# Substitutions in a minibinder against TsaE

The binder covered a surface of helices and loops on TsaE, a tRNA threonylcarbamoyladenosine biosynthesis protein from Pseudomonadota, where a tryptophan and other nonpolar residues lay beside two adjacent glutamates. The binder had 64 residues and made most of its contacts through its first helix. All structures and binding outcomes were computed, and none was tested experimentally.

Target sequence: MMYIYHCNTQEETQNLARALSEISTLQDVWALFGTLGVGKSVFSRAFIKNITSVEDVPSPTFTLVQVYEAPNFDIYHYDLYRLKSAEEIWELNIEEAFAQAVSLVEWPEKMGPYLPRDCFKVNIVWLSQDRRRIEIEVKSEEKKNRLLKAKIKPDIIDDK

Starting binder: MSERERIRKRLMVAFWNFRRGLFFAFYGALRALKGILSKRQRRRLRRRFRRAMKRLGRRFKALL

A model of the two together, with the target as the first chain:
């Protein structure tokens, strides 16, 4: 099931990220796909700032991971851009983070087959300077129902 | 890639998902026990469990 959102401004992209952060629950994985510079970090920053008390969300491109504390759960923000192979995933303890936190994963294709099949797969597609199409794929009925409860509704729901 | 390599990769992924499931169960239980166990006790259990999962992973890799 694919849920499609059209964001015509950066603020609309940020508002969607905030709305999605509010439906997040412990052990959720948000896999953020998209080309370099498309807005994965803009999305991640808005998501994290909305549910934590942090003022800054630095990019974890060089550190691989940054951890943020929130009242109900921690958020692990991964940027796998520099990961050399999927086998390096074994050394990151990321499966433990998935079990104890909400995880935002940039460049999730670097995980290959280790990416959970049942996660929020968010694809950010560049349409123009400030316009994005955000496509969210989920498989479980539980995740479908949570997406439909978010404050911002999808423009299109595509069955496959 | 050879058939043996393909089988090894599939077994690695299956084990990864199995161990991920064990972490999920452990942390779920740990949270359920929050009102019963102290922070120190929960930290000790986390450390022991993490060590056990690392050892299990090393033993599994050695079999491949």
């Amino acid at each position: 099931m694919m849920y499609i959102y059209h964001c015509n401004t950066q603020e609309e992209t940020q508002n969607l990220a905030r709305a999605l952060s509010e439906i997040s629950t412990l052990q959720d994985v948000w896999a953020l796909f998209g080309t370099l510079g498309v807005g994965k970090s803009v999305f991640s920053r808005a998501f994290i700032k909305n549910i934590t008390s942090v003022e800054d969300v630095p990019s974890p491109t060089f550190t691989l991971v940054q951890v943020y504390e929130a009242p109900n759960f921690d958020i692990y923000h991964y940027d796998l851009y520099r990961l050399k192979s999927a086998e390096e995933i074994w050394e990151l303890n990321i499966e433990e983070a998935f079990a104890q936190a909400v995880s935002l994963v940039e460049w999730p294709e670097k995980m290959g087959p280790y990416l959970p099949r049942d996660c929020f797969k968010v694809n950010i597609v560049w349409l123009s300077q400030d316009r994005r199409r955000i496509e969210i794929e989920v498989k479980s009925e539980e995740k479908k129902n949570r997406l439909l409860k978010a404050k911002i509704k999808p423009d299109i729901i595509d069955d496959k | 890639m050879s058939e043996r390599e393909r089988i090894r990769k599939r077994l690695m992924v299956a084990f990864w998902n199995f161990r991920r499931g064990l972490f999920f169960a452990f942390y779920g239980a740990l949270r359920a026990l929050k009102g019963i166990l102290s922070k120190r006790q929960r930290r000790r259990l986390r450390r022991r469990f993490r060590r056990a999962m690392k050892r299990l992973g090393r033993r599994f890799k050695a079999l491949l």

Each design was made from, and compared with, the reference, meaning the best binder up to that point. All substitutions were in the binder, and residues numbered above 64 belong to the target.

Design 1. Methionine 12 was changed to serine, phenylalanine 15 to leucine, arginine 20 to lysine and phenylalanine 23 to lysine. Met12 and Phe15 had touched target Trp90, Arg20 had met Glu95 and Pro116, and Phe23 had covered Glu95 and Glu96. The prediction was greatly reduced binding. No reliable complex emerged, possibly because the smaller side chains left Trp90 poorly covered.

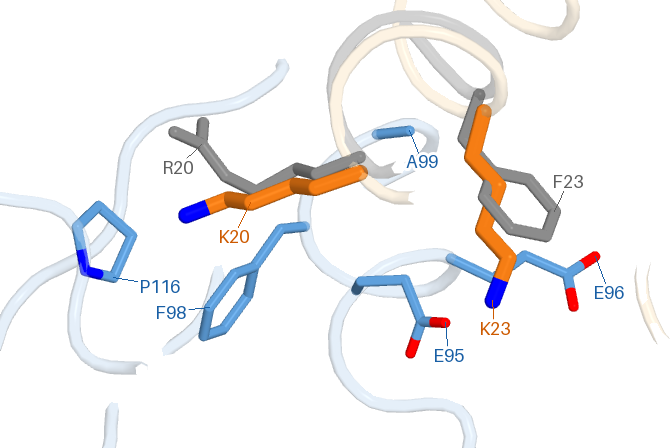
Phenylalanine 23 and arginine 20 to lysine, overlaid on the reference pose near target Glu95, Glu96 and Pro116, with old side chains gray, new ones orange and target residues blue. The close-ups each come from a single predicted structure, whose polar contacts are dashed; the text counts only contacts that most of the models share.

Design 2. Lysine 9 went to methionine, arginine 19 to phenylalanine, tyrosine 27 to leucine and arginine 50 to lysine. Lys9 had lacked a steady partner, Arg19 had paired with target Glu95, and Tyr27 and Arg50 had bonded to Glu96. This variant was predicted to bind far worse. Its position was uncertain, perhaps reflecting the loss of partners for the glutamates.

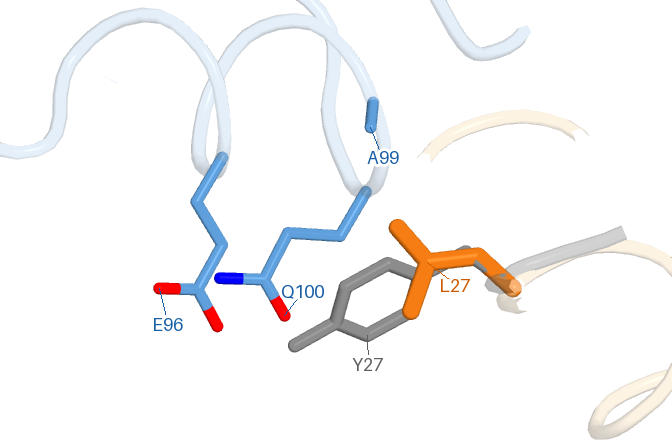
Tyrosine 27 to leucine, overlaid on the reference pose near target Glu96, Ala99 and Gln100.

Design 3. In the second helix, lysine 54 went to arginine and lysine 61 to tyrosine. Lys54 had grazed target Asn93, and Lys61 had rested against Trp90. The substitutions rendered the binder less potent in the prediction. Neither new residue held a contact, and binder Arg20 left Pro116. A flexible lysine may have fitted against Trp90 better than a rigid ring.

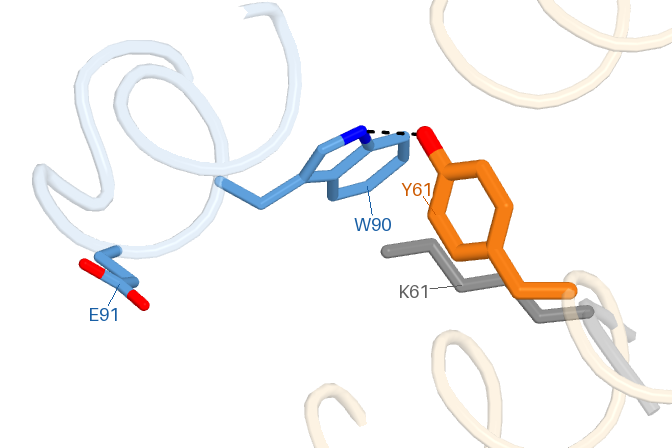
Lysine 61 to tyrosine, with target Trp90 and Glu91.

Design 4. Phenylalanine 15 went to valine, phenylalanine 24 to threonine, arginine 50 to glutamine and lysine 54 to proline. Phe24 had lain against target Gln27, Phe98 and Ala99, while the others had met Trp90, Glu96 and, faintly, Asn93. Severe impairment of predicted binding followed. No dependable pose was found. Besides the loss of two rings, proline may have disrupted the second helix.

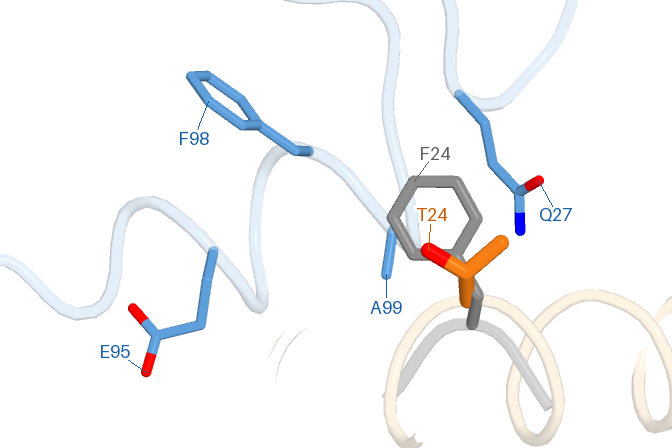
Phenylalanine 24 to threonine, with target Gln27, Phe98 and Ala99.

Design 5. Phenylalanine 23 went to isoleucine and phenylalanine 24 to asparagine, replacing the rings over the target's glutamates and its Phe98 patch. The modelled grip loosened. Ile23 retained both glutamates, but Asn24 only brushed target Gln27 and Ala99, and binder Tyr27 lost its hydrogen bond. A small polar residue at position 24 probably covered the patch poorly.

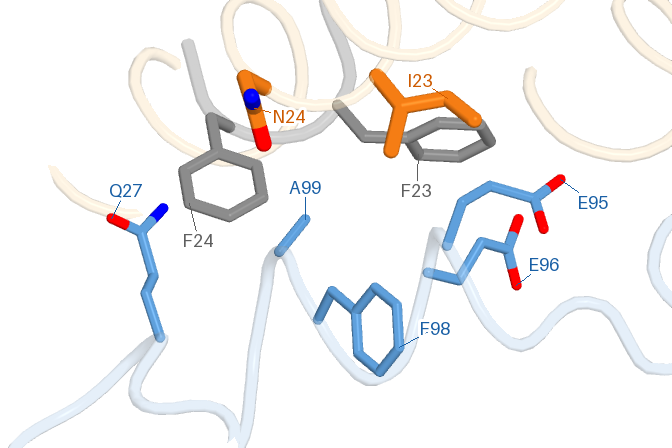
Phenylalanine 23 to isoleucine and phenylalanine 24 to asparagine, with target Glu95, Glu96 and Phe98.

Design 6. Valine 13, which had touched target Pro113 and Tyr114, went to isoleucine, and arginine 47, without a steady partner, to glutamate. On this prediction, binding was about the same. Ile13 touched only Pro113, and Glu47 stayed off the interface, which probably explained why the charge reversal was tolerated. Neither substitution was kept.

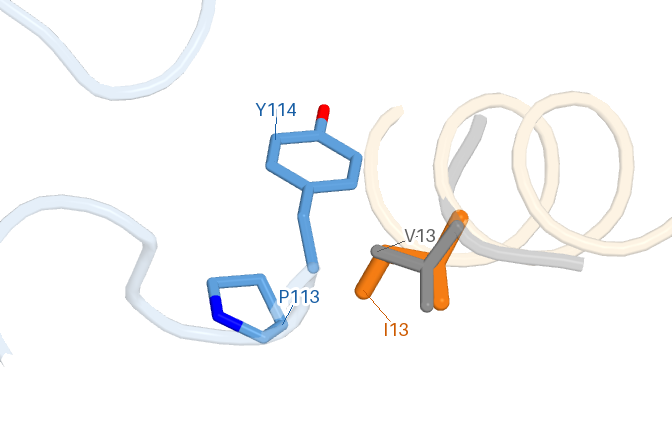
Valine 13 to isoleucine, with target Pro113 and Tyr114.

Design 7. Phenylalanine 23 went to arginine and tyrosine 27 to leucine. Both had contacted target Glu96, with Phe23 also reaching Glu95 and Tyr27 reaching Gln100. The computed result was sharply reduced binding. The binder could not be placed reliably, suggesting that positive charge near the glutamates was no substitute for a good fit.

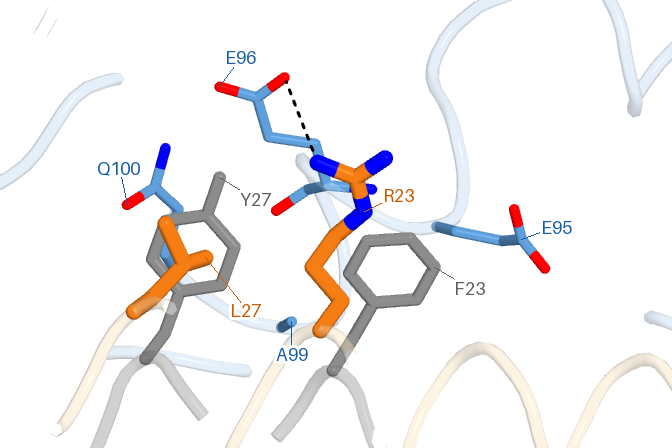
Phenylalanine 23 to arginine and tyrosine 27 to leucine, with target Glu95, Glu96 and Gln100.

Design 8. Methionine 12 went to arginine, arginine 20 to aspartate, phenylalanine 24 to leucine and arginine 31 to glutamine. Their target partners had included Trp90, Glu95, Phe98 and Leu26, respectively. The modelled interface bound far worse. No convincing arrangement remained, and repulsion between binder Asp20 and target Glu95 was one of several possible causes.

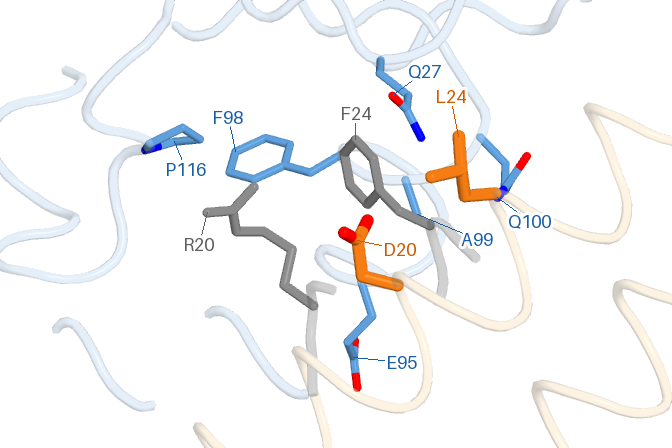
Phenylalanine 24 to leucine and arginine 20 to aspartate, with target Glu95, Phe98 and Pro116.

Design 9. Valine 13, beside target Pro113 and Tyr114, went to tyrosine, and phenylalanine 23, over both glutamates, to alanine. This rendered the binder more potent in the prediction, and it became the reference. Tyr13 kept both loop contacts, Ala23 touched only Glu95, and binder Arg31 gained a hydrogen bond to the Ala99 backbone. Less bulk at position 23 may have let the helix settle, although neither substitution was tested alone.

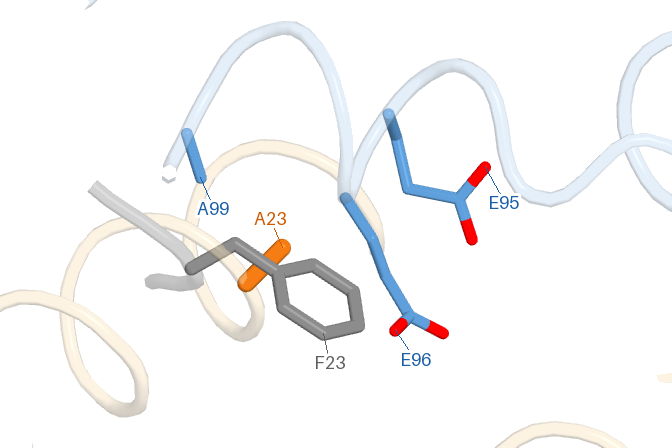
Phenylalanine 23 to alanine, with target Glu95, Glu96 and Ala99.

Design 10. Alanine 23, touching target Glu95, went to valine, and arginine 50, salt-bridged to Glu96, to isoleucine. What followed was impairment of predicted binding. Val23 reached both glutamates and Ile50 still touched Glu96, but the salt bridge disappeared, as did the hydrogen bond from binder Trp16 to the Tyr114 backbone. The missing charge pair was a plausible cause.

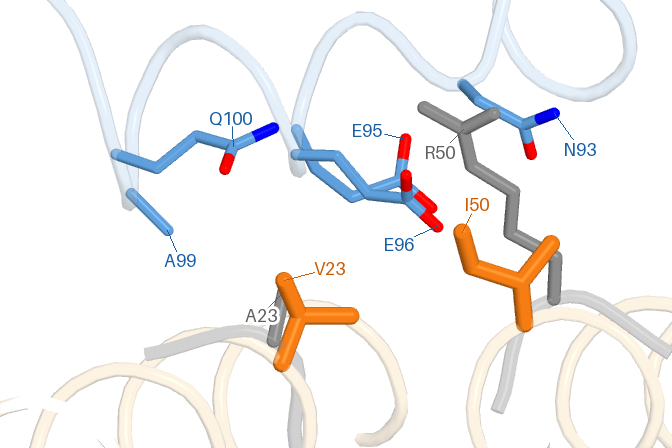
Alanine 23 to valine and arginine 50 to isoleucine, with target Glu95 and Glu96.

Design 11. Tyrosine 13 went to isoleucine, arginine 40 to glutamate, arginine 46 to lysine and methionine 53 to isoleucine. Only Tyr13, against target Pro113 and Tyr114, had made substantial contact. The predicted grip neither tightened nor loosened appreciably, and the reference stood. Ile13 lost Tyr114, while binder Arg19 gained a hydrogen bond to the Trp90 backbone, so small changes may have cancelled.

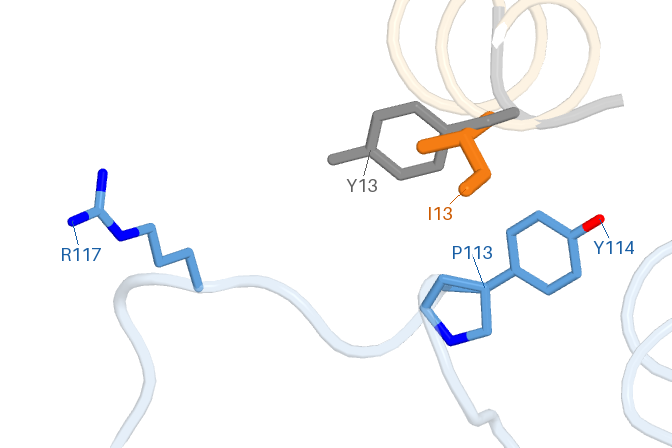
Tyrosine 13 to isoleucine, with target Pro113, Tyr114 and Arg117.

Design 12. Tyrosine 13 went to valine, tryptophan 16 to methionine, tyrosine 27 to asparagine and arginine 50 to glutamine. Trp16 had nestled among target residues including Ile89, Trp90 and Tyr114. Tyr13 had shared Tyr114, and the other two had bonded to Glu96. On this prediction, binding was much weaker. No trustworthy pose survived, probably because nonpolar and polar anchors were removed together.

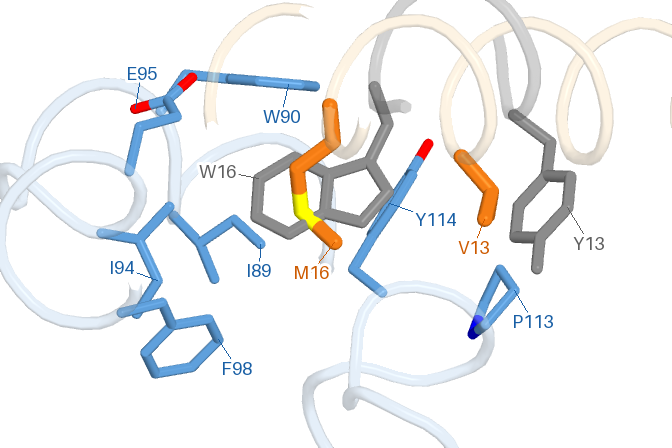
Tryptophan 16 to methionine and tyrosine 13 to valine, with target Ile89, Trp90, Pro113 and Tyr114.

Design 13. Alanine 23 went to threonine, tyrosine 27 to phenylalanine, glycine 28 to alanine and glycine 57 to threonine. Ala23 had touched target Glu95, Tyr27 had hydrogen-bonded to Glu96, and neither glycine had a steady partner. The prediction was enhanced binding, and all four entered the reference. Thr23 reached both glutamates, Phe27 lay against Glu96, Ala99 and Gln100 without the hydrogen bond, and Thr57 met Trp90. Ala28 made no lasting contact. Fuller coverage of Trp90 and helices stiffened by replacing glycine may both have contributed.

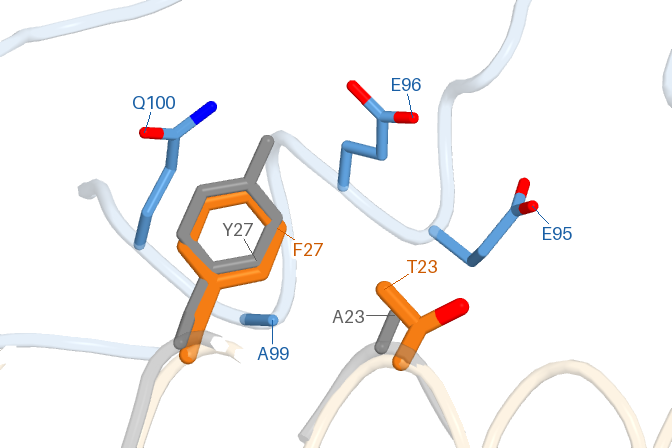
Tyrosine 27 to phenylalanine and alanine 23 to threonine, with target Glu95, Glu96, Ala99 and Gln100.

Design 14. Tyrosine 13 went to valine and arginine 31 to leucine. Tyr13 had touched target Pro113 and Tyr114 and hydrogen-bonded to Arg117, while Arg31 had engaged target Leu26 and the Ala99 backbone. This variant was predicted to bind worse. Val13 kept only Pro113, and Leu31 disengaged. New contacts from binder Trp16 and Phe60 apparently did not compensate.

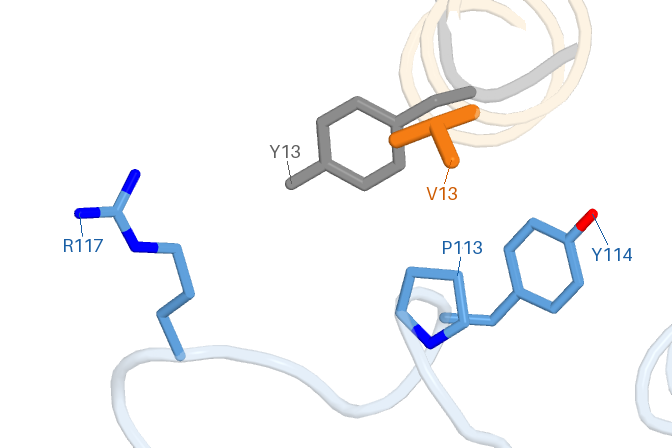
Tyrosine 13 to valine, with target Pro113, Tyr114 and Arg117.

Design 15. Tyrosine 13 went to tryptophan, phenylalanine 24 to methionine, arginine 31 to asparagine and arginine 50 to glutamine. Their target partners had included Arg117, Phe98, Ala99 and Glu96, respectively. The substitutions rendered the modelled binder far less potent. Trp13 touched only Pro113, Met24 missed Phe98, Asn31 lost contact, and Gln50 replaced the salt bridge with a hydrogen bond. These losses probably accumulated.

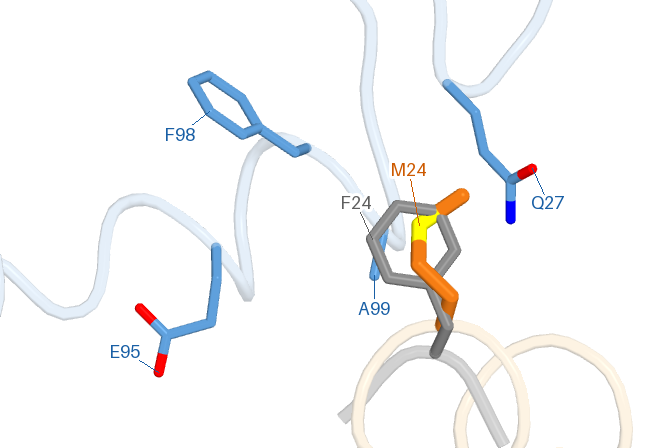
Phenylalanine 24 to methionine, with target Gln27, Phe98 and Ala99.

Design 16. Tryptophan 16 went to methionine and arginine 31 to glutamine. Trp16 had contacted target Ile89, Trp90, Glu95 and Tyr114, and Arg31 had held target Leu26 and Ala99. A large impairment of computed binding followed. Met16 retained only Trp90 and Tyr114, and Gln31 had no stable partner. Methionine seemed too slender to replace the broad ring, though its effect was not isolated.

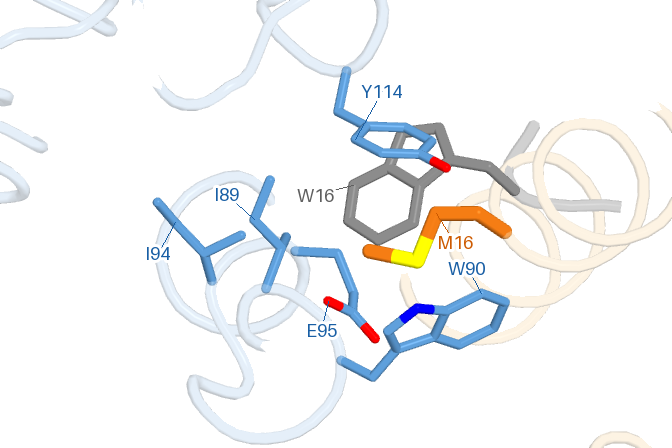
Tryptophan 16 to methionine, with target Ile89, Trp90, Glu95 and Tyr114.

Design 17. Methionine 12 went to arginine, tyrosine 13 to isoleucine, tryptophan 16 to phenylalanine and threonine 57 to glycine. Tyr13 had held the target's Pro113 loop, and the others had all touched Trp90. The predicted grip loosened greatly. Arg12 lacked methionine's contact with Glu87, Ile13 kept only Pro113, and Gly57 scarcely reached Trp90. Phe16 preserved tryptophan's partners, so the cost may have come from thinner packing across several positions.

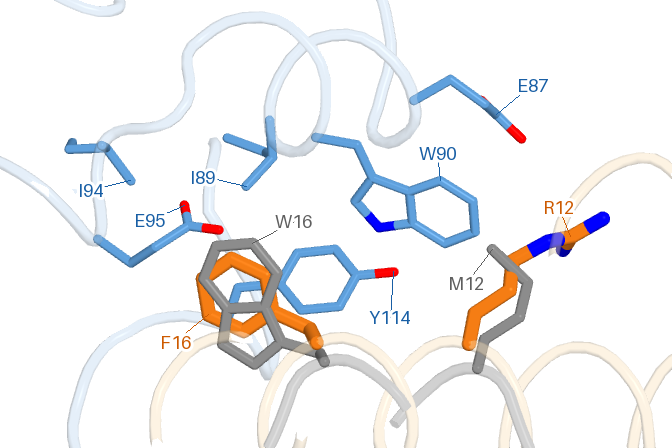
Tryptophan 16 to phenylalanine and methionine 12 to arginine, with target Glu87, Trp90 and Tyr114.

Design 18. Tryptophan 16 went to phenylalanine, phenylalanine 27 to tyrosine, arginine 31 to asparagine and lysine 61 to glutamine. Their target partners had included Glu95, Glu96, Ala99 and Trp90, respectively. On this prediction, binding was much weaker. Phe16 lost Glu95, Tyr27 lost Glu96, Asn31 disengaged, and Gln61 only grazed Trp90. The shorter side chains at positions 16, 31 and 61 probably lacked reach.

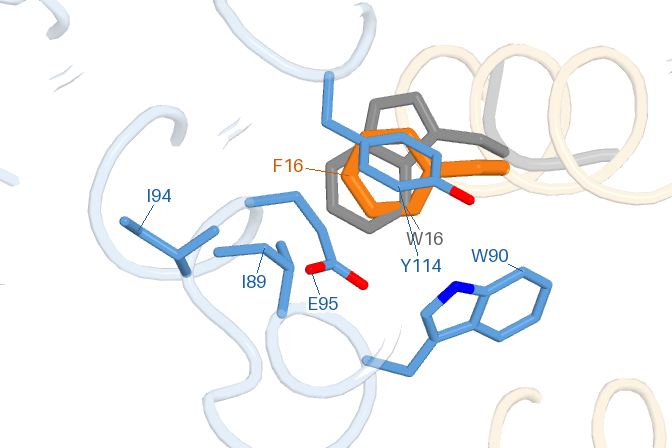
Tryptophan 16 to phenylalanine, with target Ile89, Trp90, Glu95 and Tyr114.

Design 19. Lysine 9, off the interface, went to valine, arginine 19 to lysine, threonine 23 to isoleucine and phenylalanine 24 to tyrosine. Arg19 had held target Trp90 and Glu95, Thr23 both glutamates, and Phe24 the Phe98 patch. The prediction was greatly reduced binding. Val9 stayed clear, Ile23 and Tyr24 kept the same partners, and Lys19 retained the salt bridge but lost Trp90. Arginine's dual role may have mattered, though the contacts did not fully explain so large a decline.

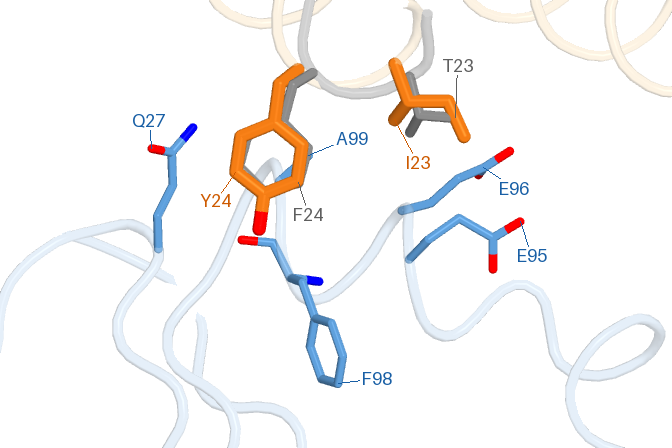
Phenylalanine 24 to tyrosine and threonine 23 to isoleucine, with target Gln27, Glu95, Glu96 and Phe98.

Design 13 was the best overall, with a confidently modelled interface and far better predicted binding than the start. It carried Tyr13 from design 9, together with Thr23, Phe27, Ala28 and Thr57.

Final binder: MSERERIRKRLMYAFWNFRRGLTFAFFAALRALKGILSKRQRRRLRRRFRRAMKRLTRRFKALL

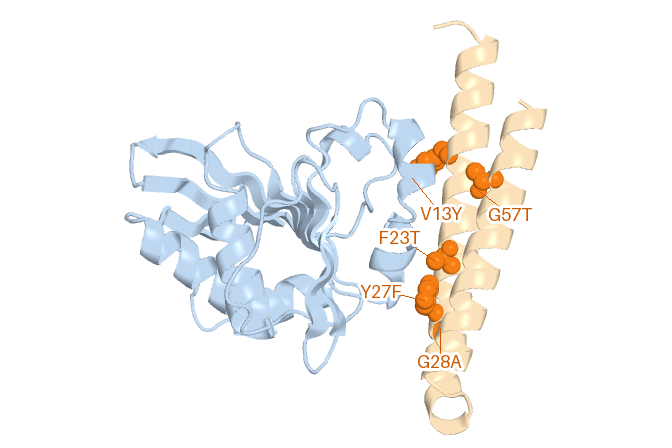
The final complex, with the target pale blue, the binder pale orange and side chains differing from the start as orange spheres.

The predictions favored a binder that surrounded target Trp90 with Met12, Phe15, Trp16, Thr57 and Lys61, with the broad Trp16 ring also reaching Ile89 and Tyr114. They favored aromatic residues along the first helix: Tyr13 at the target's Pro113 loop, although isoleucine was tolerated in one design, Phe24 against Phe98, and Phe27 across Glu96, Ala99 and Gln100. Arginine suited binder positions 19 and 50, pairing with Glu95 and Glu96, and position 31, bonding to the Ala99 backbone. Both improved designs had a small residue at position 23. Because substitutions always came in groups, these preferences remained inferences. The changes to avoid, on these predictions, were smaller side chains at positions 16 and 24, replacement of those three arginines, and a long, positively charged residue at position 23.